Student: How does a small helical binder hold a surface where charged side chains, which are costly to pull out of water, lie among small nonpolar patches? The target is a DUF6915 domain-containing protein.

Target sequence: MSNSFYHAQSSARKWGGVPEDYIAIHEWIDASKAHFGDARHRALRHHTEGCWEAERVFGLTITVKKKRSGVEVRVPVREIAEQHVFEDLGYIPSLADWLRNMELKTWMGGKVKSTVSRADVLKGNSD

Starting binder, 81 residues: MTDAEKMIAIYRGGYERVLRNARSELSREHARRMLRVLAEAAERVRAMGGSDERAIKRFMGRLNRRRLDITGEYHRARAAQ

Modelled complex:
């Protein structure tokens, strides 16, 4: 089990600064654990779209001060999130990759004013 | 400073950064709530004095669950907007 501190240390090793610069980002990515007690929780944020969503939550970059030189660098939040996902999974899937084998349910087909049949819902499957 | 106190300080530093840079009131509320919980946790761990490692470990486990719950609530609130 990876924890947010381990990822924050890894971020600090890669881009400089301290784990405090990164830990809230990594906790956000792993917060899906509140919804699932197993690895399926990762389907909520461990994908390319989750990495883009991290930018919406935290901004495009964070500013990190390198400990030794004192130089400030801007670190792309998407890349911090991508490293987290890669460290957990060994690659960075898309959301579609997670969903490809999801069982199709009738409610996923949406609704209209007309009576909805099973055949009509299954027609949405072909897209 | 104990390892538990150092860990709490790291989380506090992280959410202080979030609060300074928050882009929405929902994010600010999340960070404030986290900071309150972490400040209380720091005081409780300090009061334990470091002599009962099992009690500190159990407390840190409960704190981890508490942080996950708070962030899950934020997650759901954000999705509802």

Tutor: It has to make up for the water it displaces. All structures and binding outcomes here are computed, not measured. Each trial is compared with the baseline, the best design so far.

Student: If Arg17Lys goes into the binder, is the complex more or less stable?

Tutor: Much less stable, by prediction. Arg17, on helix 1, lies against target Glu20 and Asp21 and forms a salt bridge with Asp21. The lysine variant has no reliable placement. Since the charge is unchanged, arginine's reach and broad hydrogen-bonding tip may be what counts.

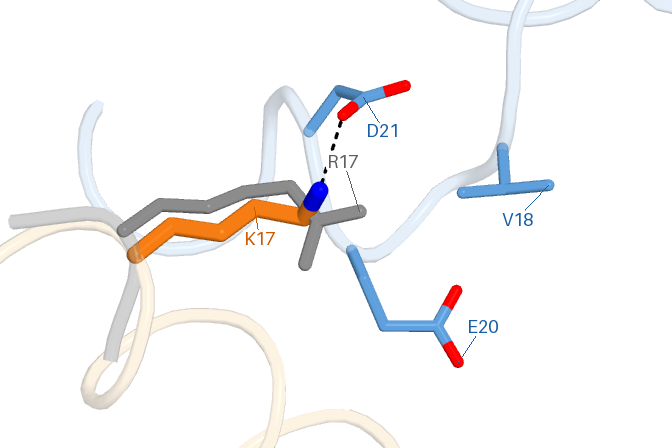
Arg17Lys near target Glu20 and Asp21, with the old side chain gray, the new one orange and target residues blue. These views use one predicted model apiece and draw its polar contacts as dashes; only those that persist from model to model count as bonds in the text.

Student: With His75Tyr and Arg78Lys, would the binder hold on more firmly?

Tutor: No, less firmly in the model. On helix 3, His75 hydrogen-bonds to target Arg45, while Arg78 pairs with target Glu53. Tyr75 rests on target Trp28 instead, and Lys78 only grazes target Val57. Two polar links disappear together, and either could account for the decline.

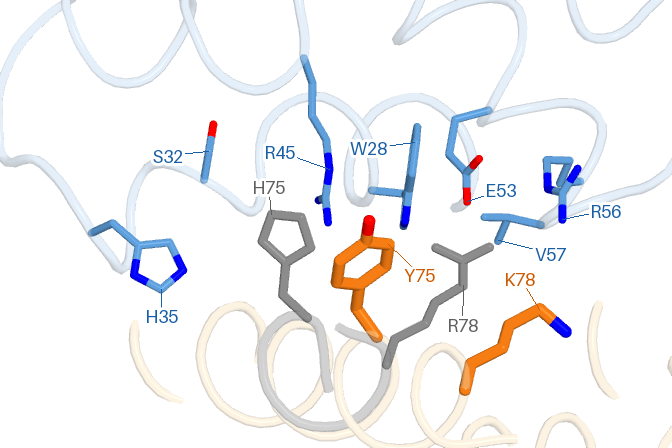
His75Tyr and Arg78Lys with target Trp28, Arg45, Glu53 and Val57.

Student: Could Tyr11Lys with Gly72Ala cost the binder some grip?

Tutor: No, the predicted grip tightens greatly, and both swaps enter the baseline. Tyr11, on helix 1, leans on target Ile23 and Glu27; lysine keeps the Glu27 contact and adds a salt bridge to it. On helix 3, Ala72 brushes target His35 as well as the Ala34 that glycine reaches, and binder Leu68 gains contact with that alanine. The charge pair seems the likelier cause, though this trial cannot separate the swaps.

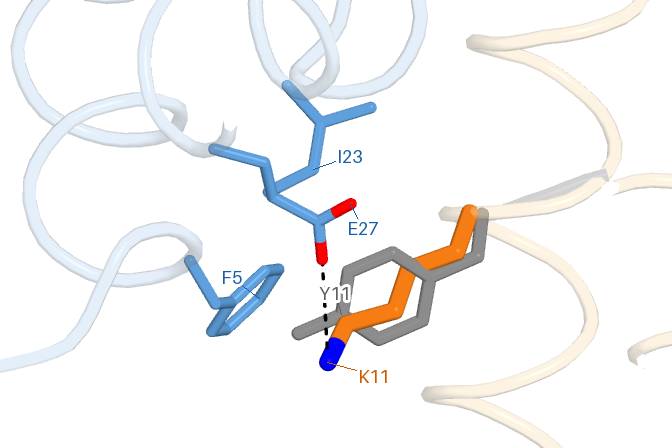
Tyr11Lys beside target Phe5, Ile23 and Glu27.

Student: Is binding lower or higher after Arg67Glu, Ala72Ser and Arg78Leu?

Tutor: Far lower, as modelled, with no dependable complex. In the baseline, these helix 3 arginines bridge to target Glu27 and Glu53 respectively. Glu67 would face a like charge, and Leu78 cannot form an ion pair. Both are plausible causes, while serine's share at a light contact is unknown.

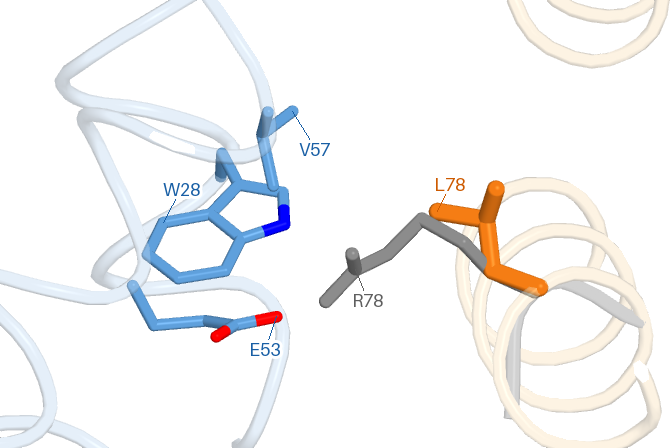
Arg78Leu, laid onto the earlier pose, near target Trp28, Glu53 and Val57.

Student: What is your verdict on Met7Gln with Tyr15Glu: help, hindrance or neither?

Tutor: A large predicted hindrance, leaving the placement uncertain. On helix 1, Met7 ordinarily touches target Phe5, and Tyr15 covers target Ala24 while hydrogen-bonding to Glu27. Glutamine may suit the aromatic ring less well, and glutamate would bring negative charge toward an acid.

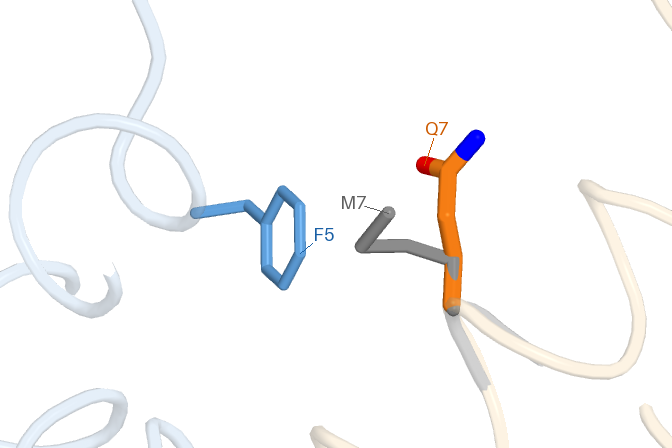
Met7Gln, laid onto the earlier pose, beside target Phe5.

Student: I'm thinking about Lys11Met, Ala72His and His75Leu. Worth it?

Tutor: Probably not; binding is predicted to fall steeply, with no trustworthy arrangement. Methionine cannot keep Lys11's salt bridge to target Glu27, nor leucine His75's hydrogen bond to target Arg45. His72 might also crowd target Ala34 and His35.

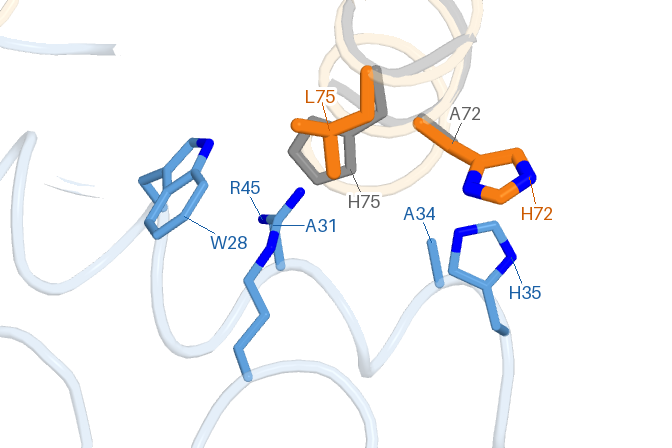
His75Leu and Ala72His, laid onto the earlier pose, near target Ala34, His35 and Arg45.

Student: Would Gly13Arg, Ser27Asp and Thr71Phe make the complex more or less stable?

Tutor: More stable, the prediction says, and all three carry forward. On helix 1, Gly13 hardly reaches target Glu20, whereas arginine forms a salt bridge with it. On helix 3, Phe71 keeps threonine's contact with target Ala31 and extends to Met1 and Glu27. Binder Asp27, on helix 2, skims target Val57, where serine has no steady partner. Elsewhere, binder Arg17 leaves target Glu20 and bonds to the backbone of target Thr63. The new ion pair and wider packing may both contribute.

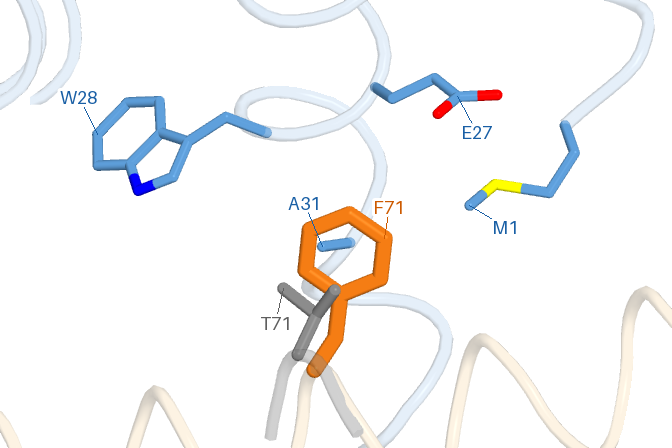
Thr71Phe among target Met1, Glu27, Trp28 and Ala31.

Student: Would His75Met give a firmer hold?

Tutor: No, a weaker one is expected. Methionine lies against target Arg45 but lacks histidine's hydrogen bond to it. Other contacts shift too, yet this suggests that the arginine prefers a polar partner.

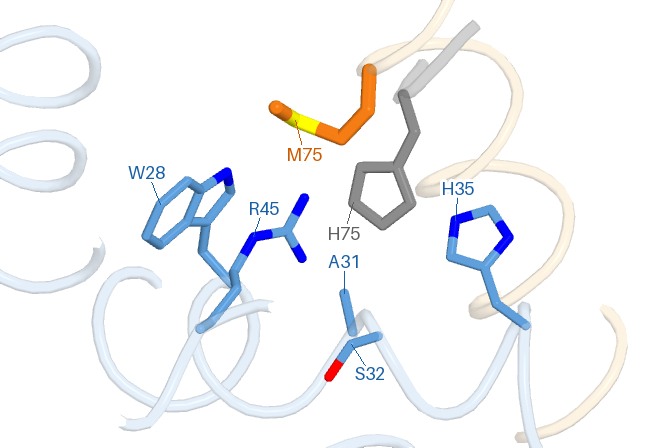
His75Met near target Trp28, His35 and Arg45.

Student: Could Leu68Met loosen the grip?

Tutor: Yes, the modelled grip loosens. Leu68, on helix 3, meets target Met1, Lys33 and Ala34, and methionine retains only Ala34. Binder Asn64 and Phe71 also lose target Met1. A branched side chain seems to cover this patch better than a slender, flexible one.

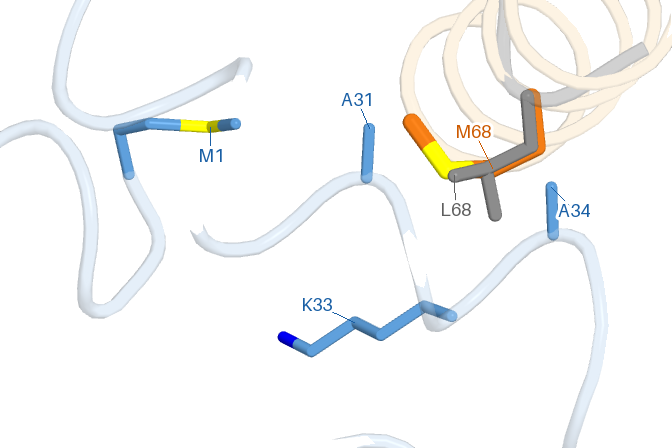
Leu68Met beside target Met1, Lys33 and Ala34.

Student: Is binding lower or higher with Gly14Tyr, Leu68Met and Arg78Tyr?

Tutor: Much lower, by prediction, and the binder finds no convincing position. Leu68Met is already unfavorable alone, and Tyr78 gives up the charge that pairs with target Glu53. Gly14, on helix 1, sits just against target Glu20, Ile23 and Ala24, where a ring may not fit.

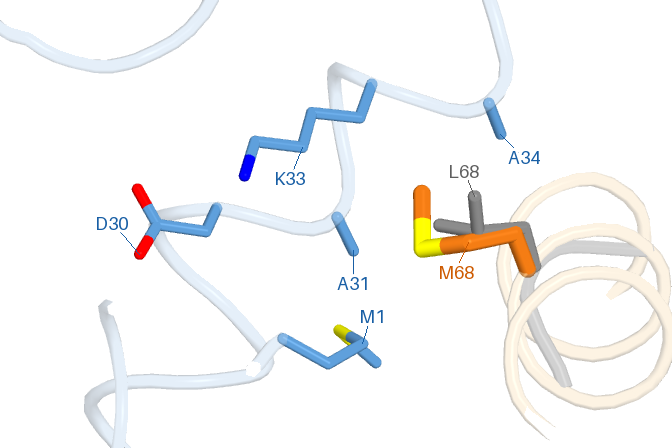
Leu68Met, laid onto the earlier pose, near target Ala31, Lys33 and Ala34.

Student: Is Ile10Tyr a help, a hindrance or neither?

Tutor: A major hindrance in the model. Ile10, on helix 1, nestles against target Phe5 and Glu20. Tyrosine might be too long for that space, but there is no reliable structure to confirm it.

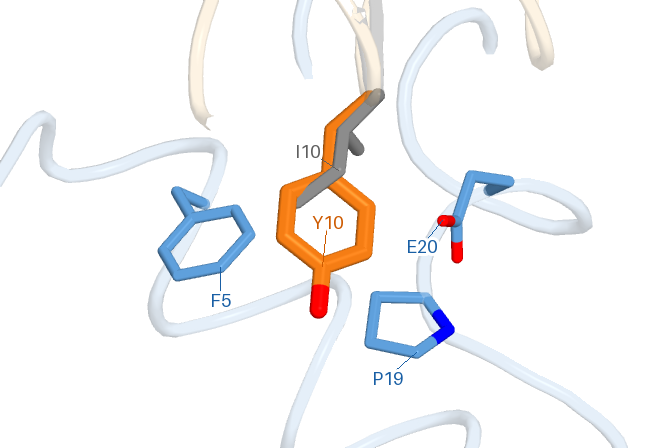
Ile10Tyr with target Phe5, Pro19 and Glu20.

Student: What about Phe71Asn? Is it worthwhile?

Tutor: Probably not; a large drop in binding is predicted, with no settled placement. A small polar amide presumably cannot replace the ring's broad contact with target Met1, Glu27 and Ala31.

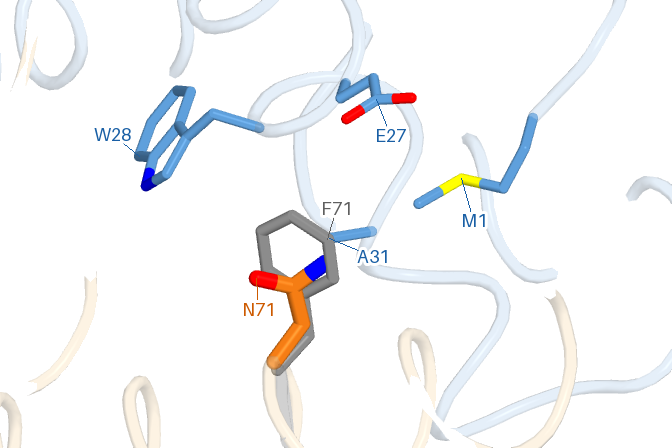
Phe71Asn, laid onto the earlier pose, near target Met1, Glu27 and Ala31.

Student: With Lys11Tyr, Arg13Gly and Phe71Thr, is the complex more or less stable?

Tutor: Far less stable, as computed. All three restore starting residues. Tyr11 hydrogen-bonds to target Ser2 and touches Ile23 and Glu27, but the salt bridges from these positions to target Glu27 and Glu20 are gone. Thr71 reaches only target Ala31. Tyrosine's contacts apparently cannot offset the combined losses.

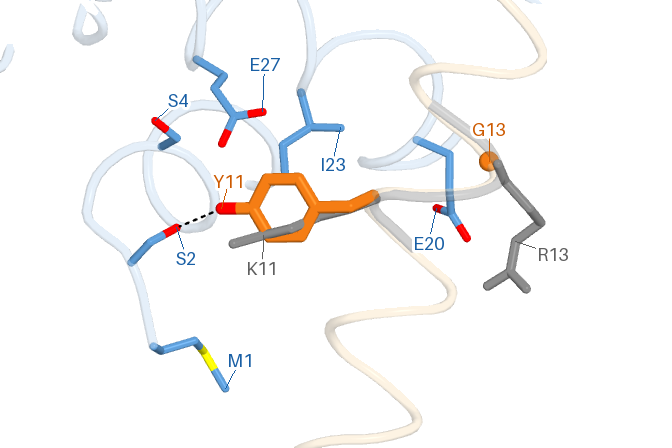
Lys11Tyr and Arg13Gly with target Ser2, Glu20, Ile23 and Glu27.

Student: Would the binder hold more firmly with His75Leu alone?

Tutor: No, less firmly, by prediction. Like methionine, leucine touches target Arg45 without hydrogen-bonding to it, which again points to a need for polarity. Binder Asn64, Leu68 and Phe71 also part from target Met1.

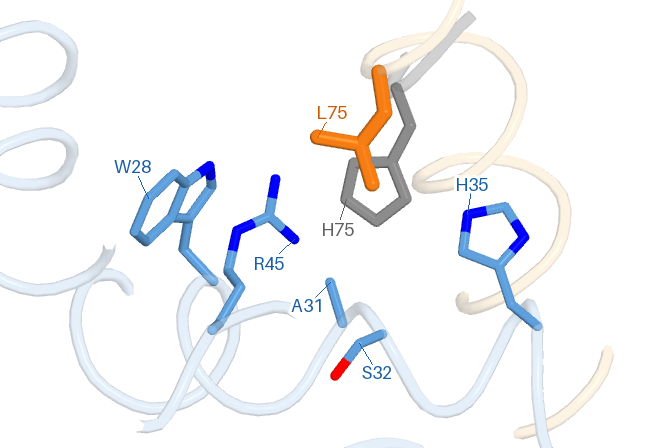
His75Leu near target Trp28, His35 and Arg45.

Student: Could Phe71Leu cost any grip?

Tutor: Yes, the predicted grip loosens sharply, and no clear pose emerges. Leucine is nonpolar too, so greasiness alone seems insufficient. The ring's size and flat face probably matter against target Glu27 and Ala31.

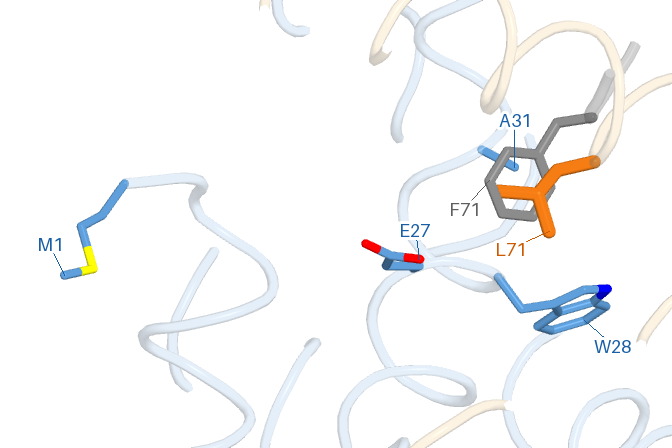
Phe71Leu among target Met1, Glu27 and Ala31.

Student: Is binding lower or higher after Lys11Gly?

Tutor: Much lower in the model. The salt bridge to target Glu27 vanishes, glycine merely brushes target Ile23, and binder Met7 loses target Phe5. Binder Ile10 picks up target Pro19 and Ile23, evidently too little to compensate. This single swap supports a role for the lysine itself.

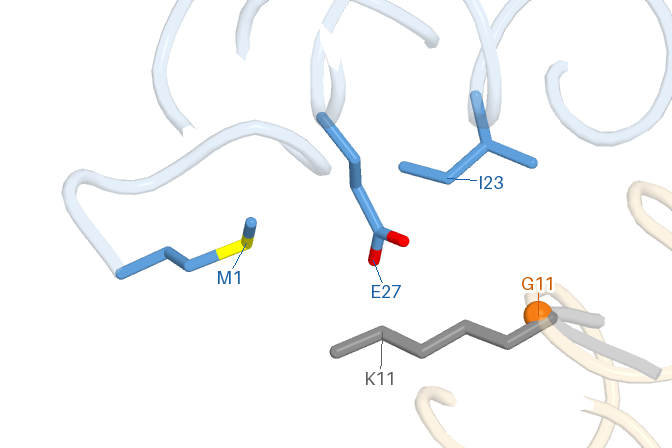
Lys11Gly beside target Ile23 and Glu27.

Student: What is the verdict on Asn64Glu with Phe71Leu?

Tutor: A severe predicted hindrance, without a credible complex. Asn64, on helix 3, touches target Met1 in the baseline. Removing the Phe71 ring is very costly on its own, so this says little about glutamate.

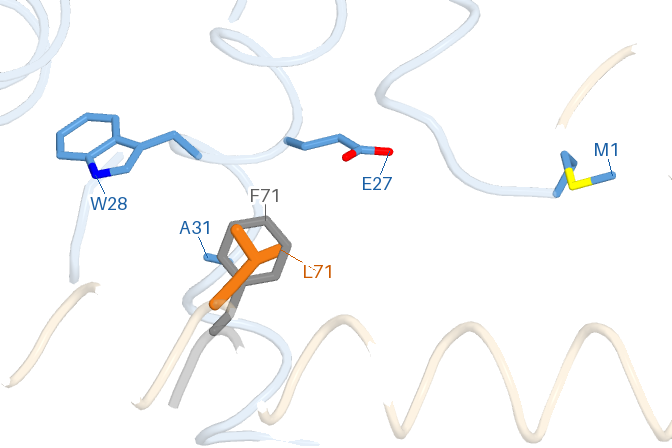
Phe71Leu with target Met1, Glu27, Trp28 and Ala31.

Student: I'm considering Gly14Ile. Worth it?

Tutor: Probably not; binding is expected to fall heavily, and the placement is unresolved. Having no side chain, glycine may let helix 1 approach target Glu20, Ile23 and Ala24 closely. Crowding would fit both this result and the trial containing Gly14Tyr.

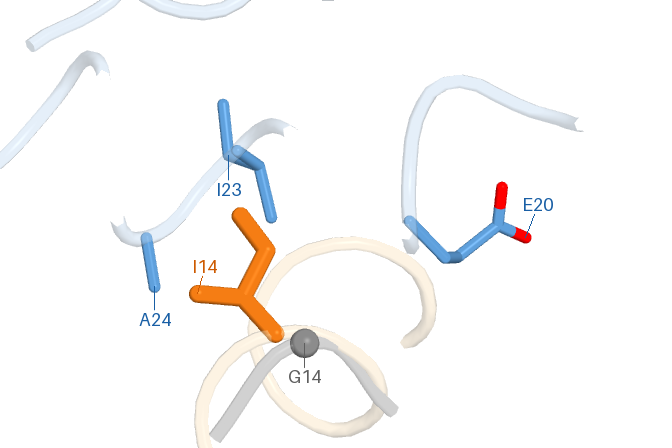
Gly14Ile, laid onto the earlier pose, facing target Glu20, Ile23 and Ala24.

Student: If His75Asp goes in, is the complex more or less stable?

Tutor: More stable, by prediction, and the swap is kept. Histidine's hydrogen bond to target Arg45 gives way to a salt bridge, and aspartate also hydrogen-bonds to target His35. A carboxylate appears to supply what methionine and leucine cannot. Binder Asn64, Leu68 and Phe71 all lose target Met1, suggesting that contact is dispensable.

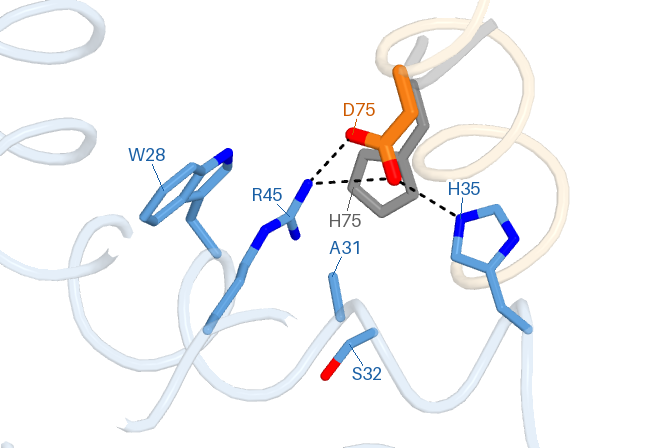
His75Asp with target His35 and Arg45.

Student: Which design is best overall?

Tutor: The one carrying Tyr11Lys, Gly13Arg, Ser27Asp, Thr71Phe, Gly72Ala and His75Asp. Its predicted binding is far better than the starting design's, and its interface is modelled with confidence.

Final sequence: MTDAEKMIAIKRRGYERVLRNARSELDREHARRMLRVLAEAAERVRAMGGSDERAIKRFMGRLNRRRLDIFAEYDRARAAQ

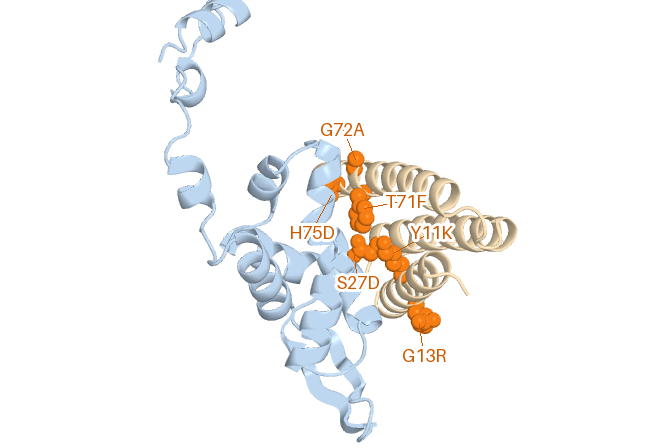
The whole final complex, with the target pale blue, the binder pale orange and side chains that differ from the start as orange spheres.

Student: So what does this target want from a binder?

Tutor: The predictions favor charges matched locally. Binder Lys11 and Arg67 pair with target Glu27, binder Arg13 with target Glu20, binder Arg17 with target Asp21, and binder Arg78 with target Glu53. Binder Tyr15 adds a hydrogen bond to target Glu27. Opposite target Arg45 and His35, the preference reverses, and aspartate does best among the residues tried at binder position 75.

They also favor particular shapes on the binder: an aromatic ring at 71 and leucine at 68 around target Ala31, Met7 and Ile10 against target Phe5, and glycine at 14. They argue against added bulk at 10 or 14, smaller residues at 71, nonpolar ones at 75 and removing the salt bridges. Even conservative swaps, such as Arg17Lys and Leu68Met, are predicted to weaken binding.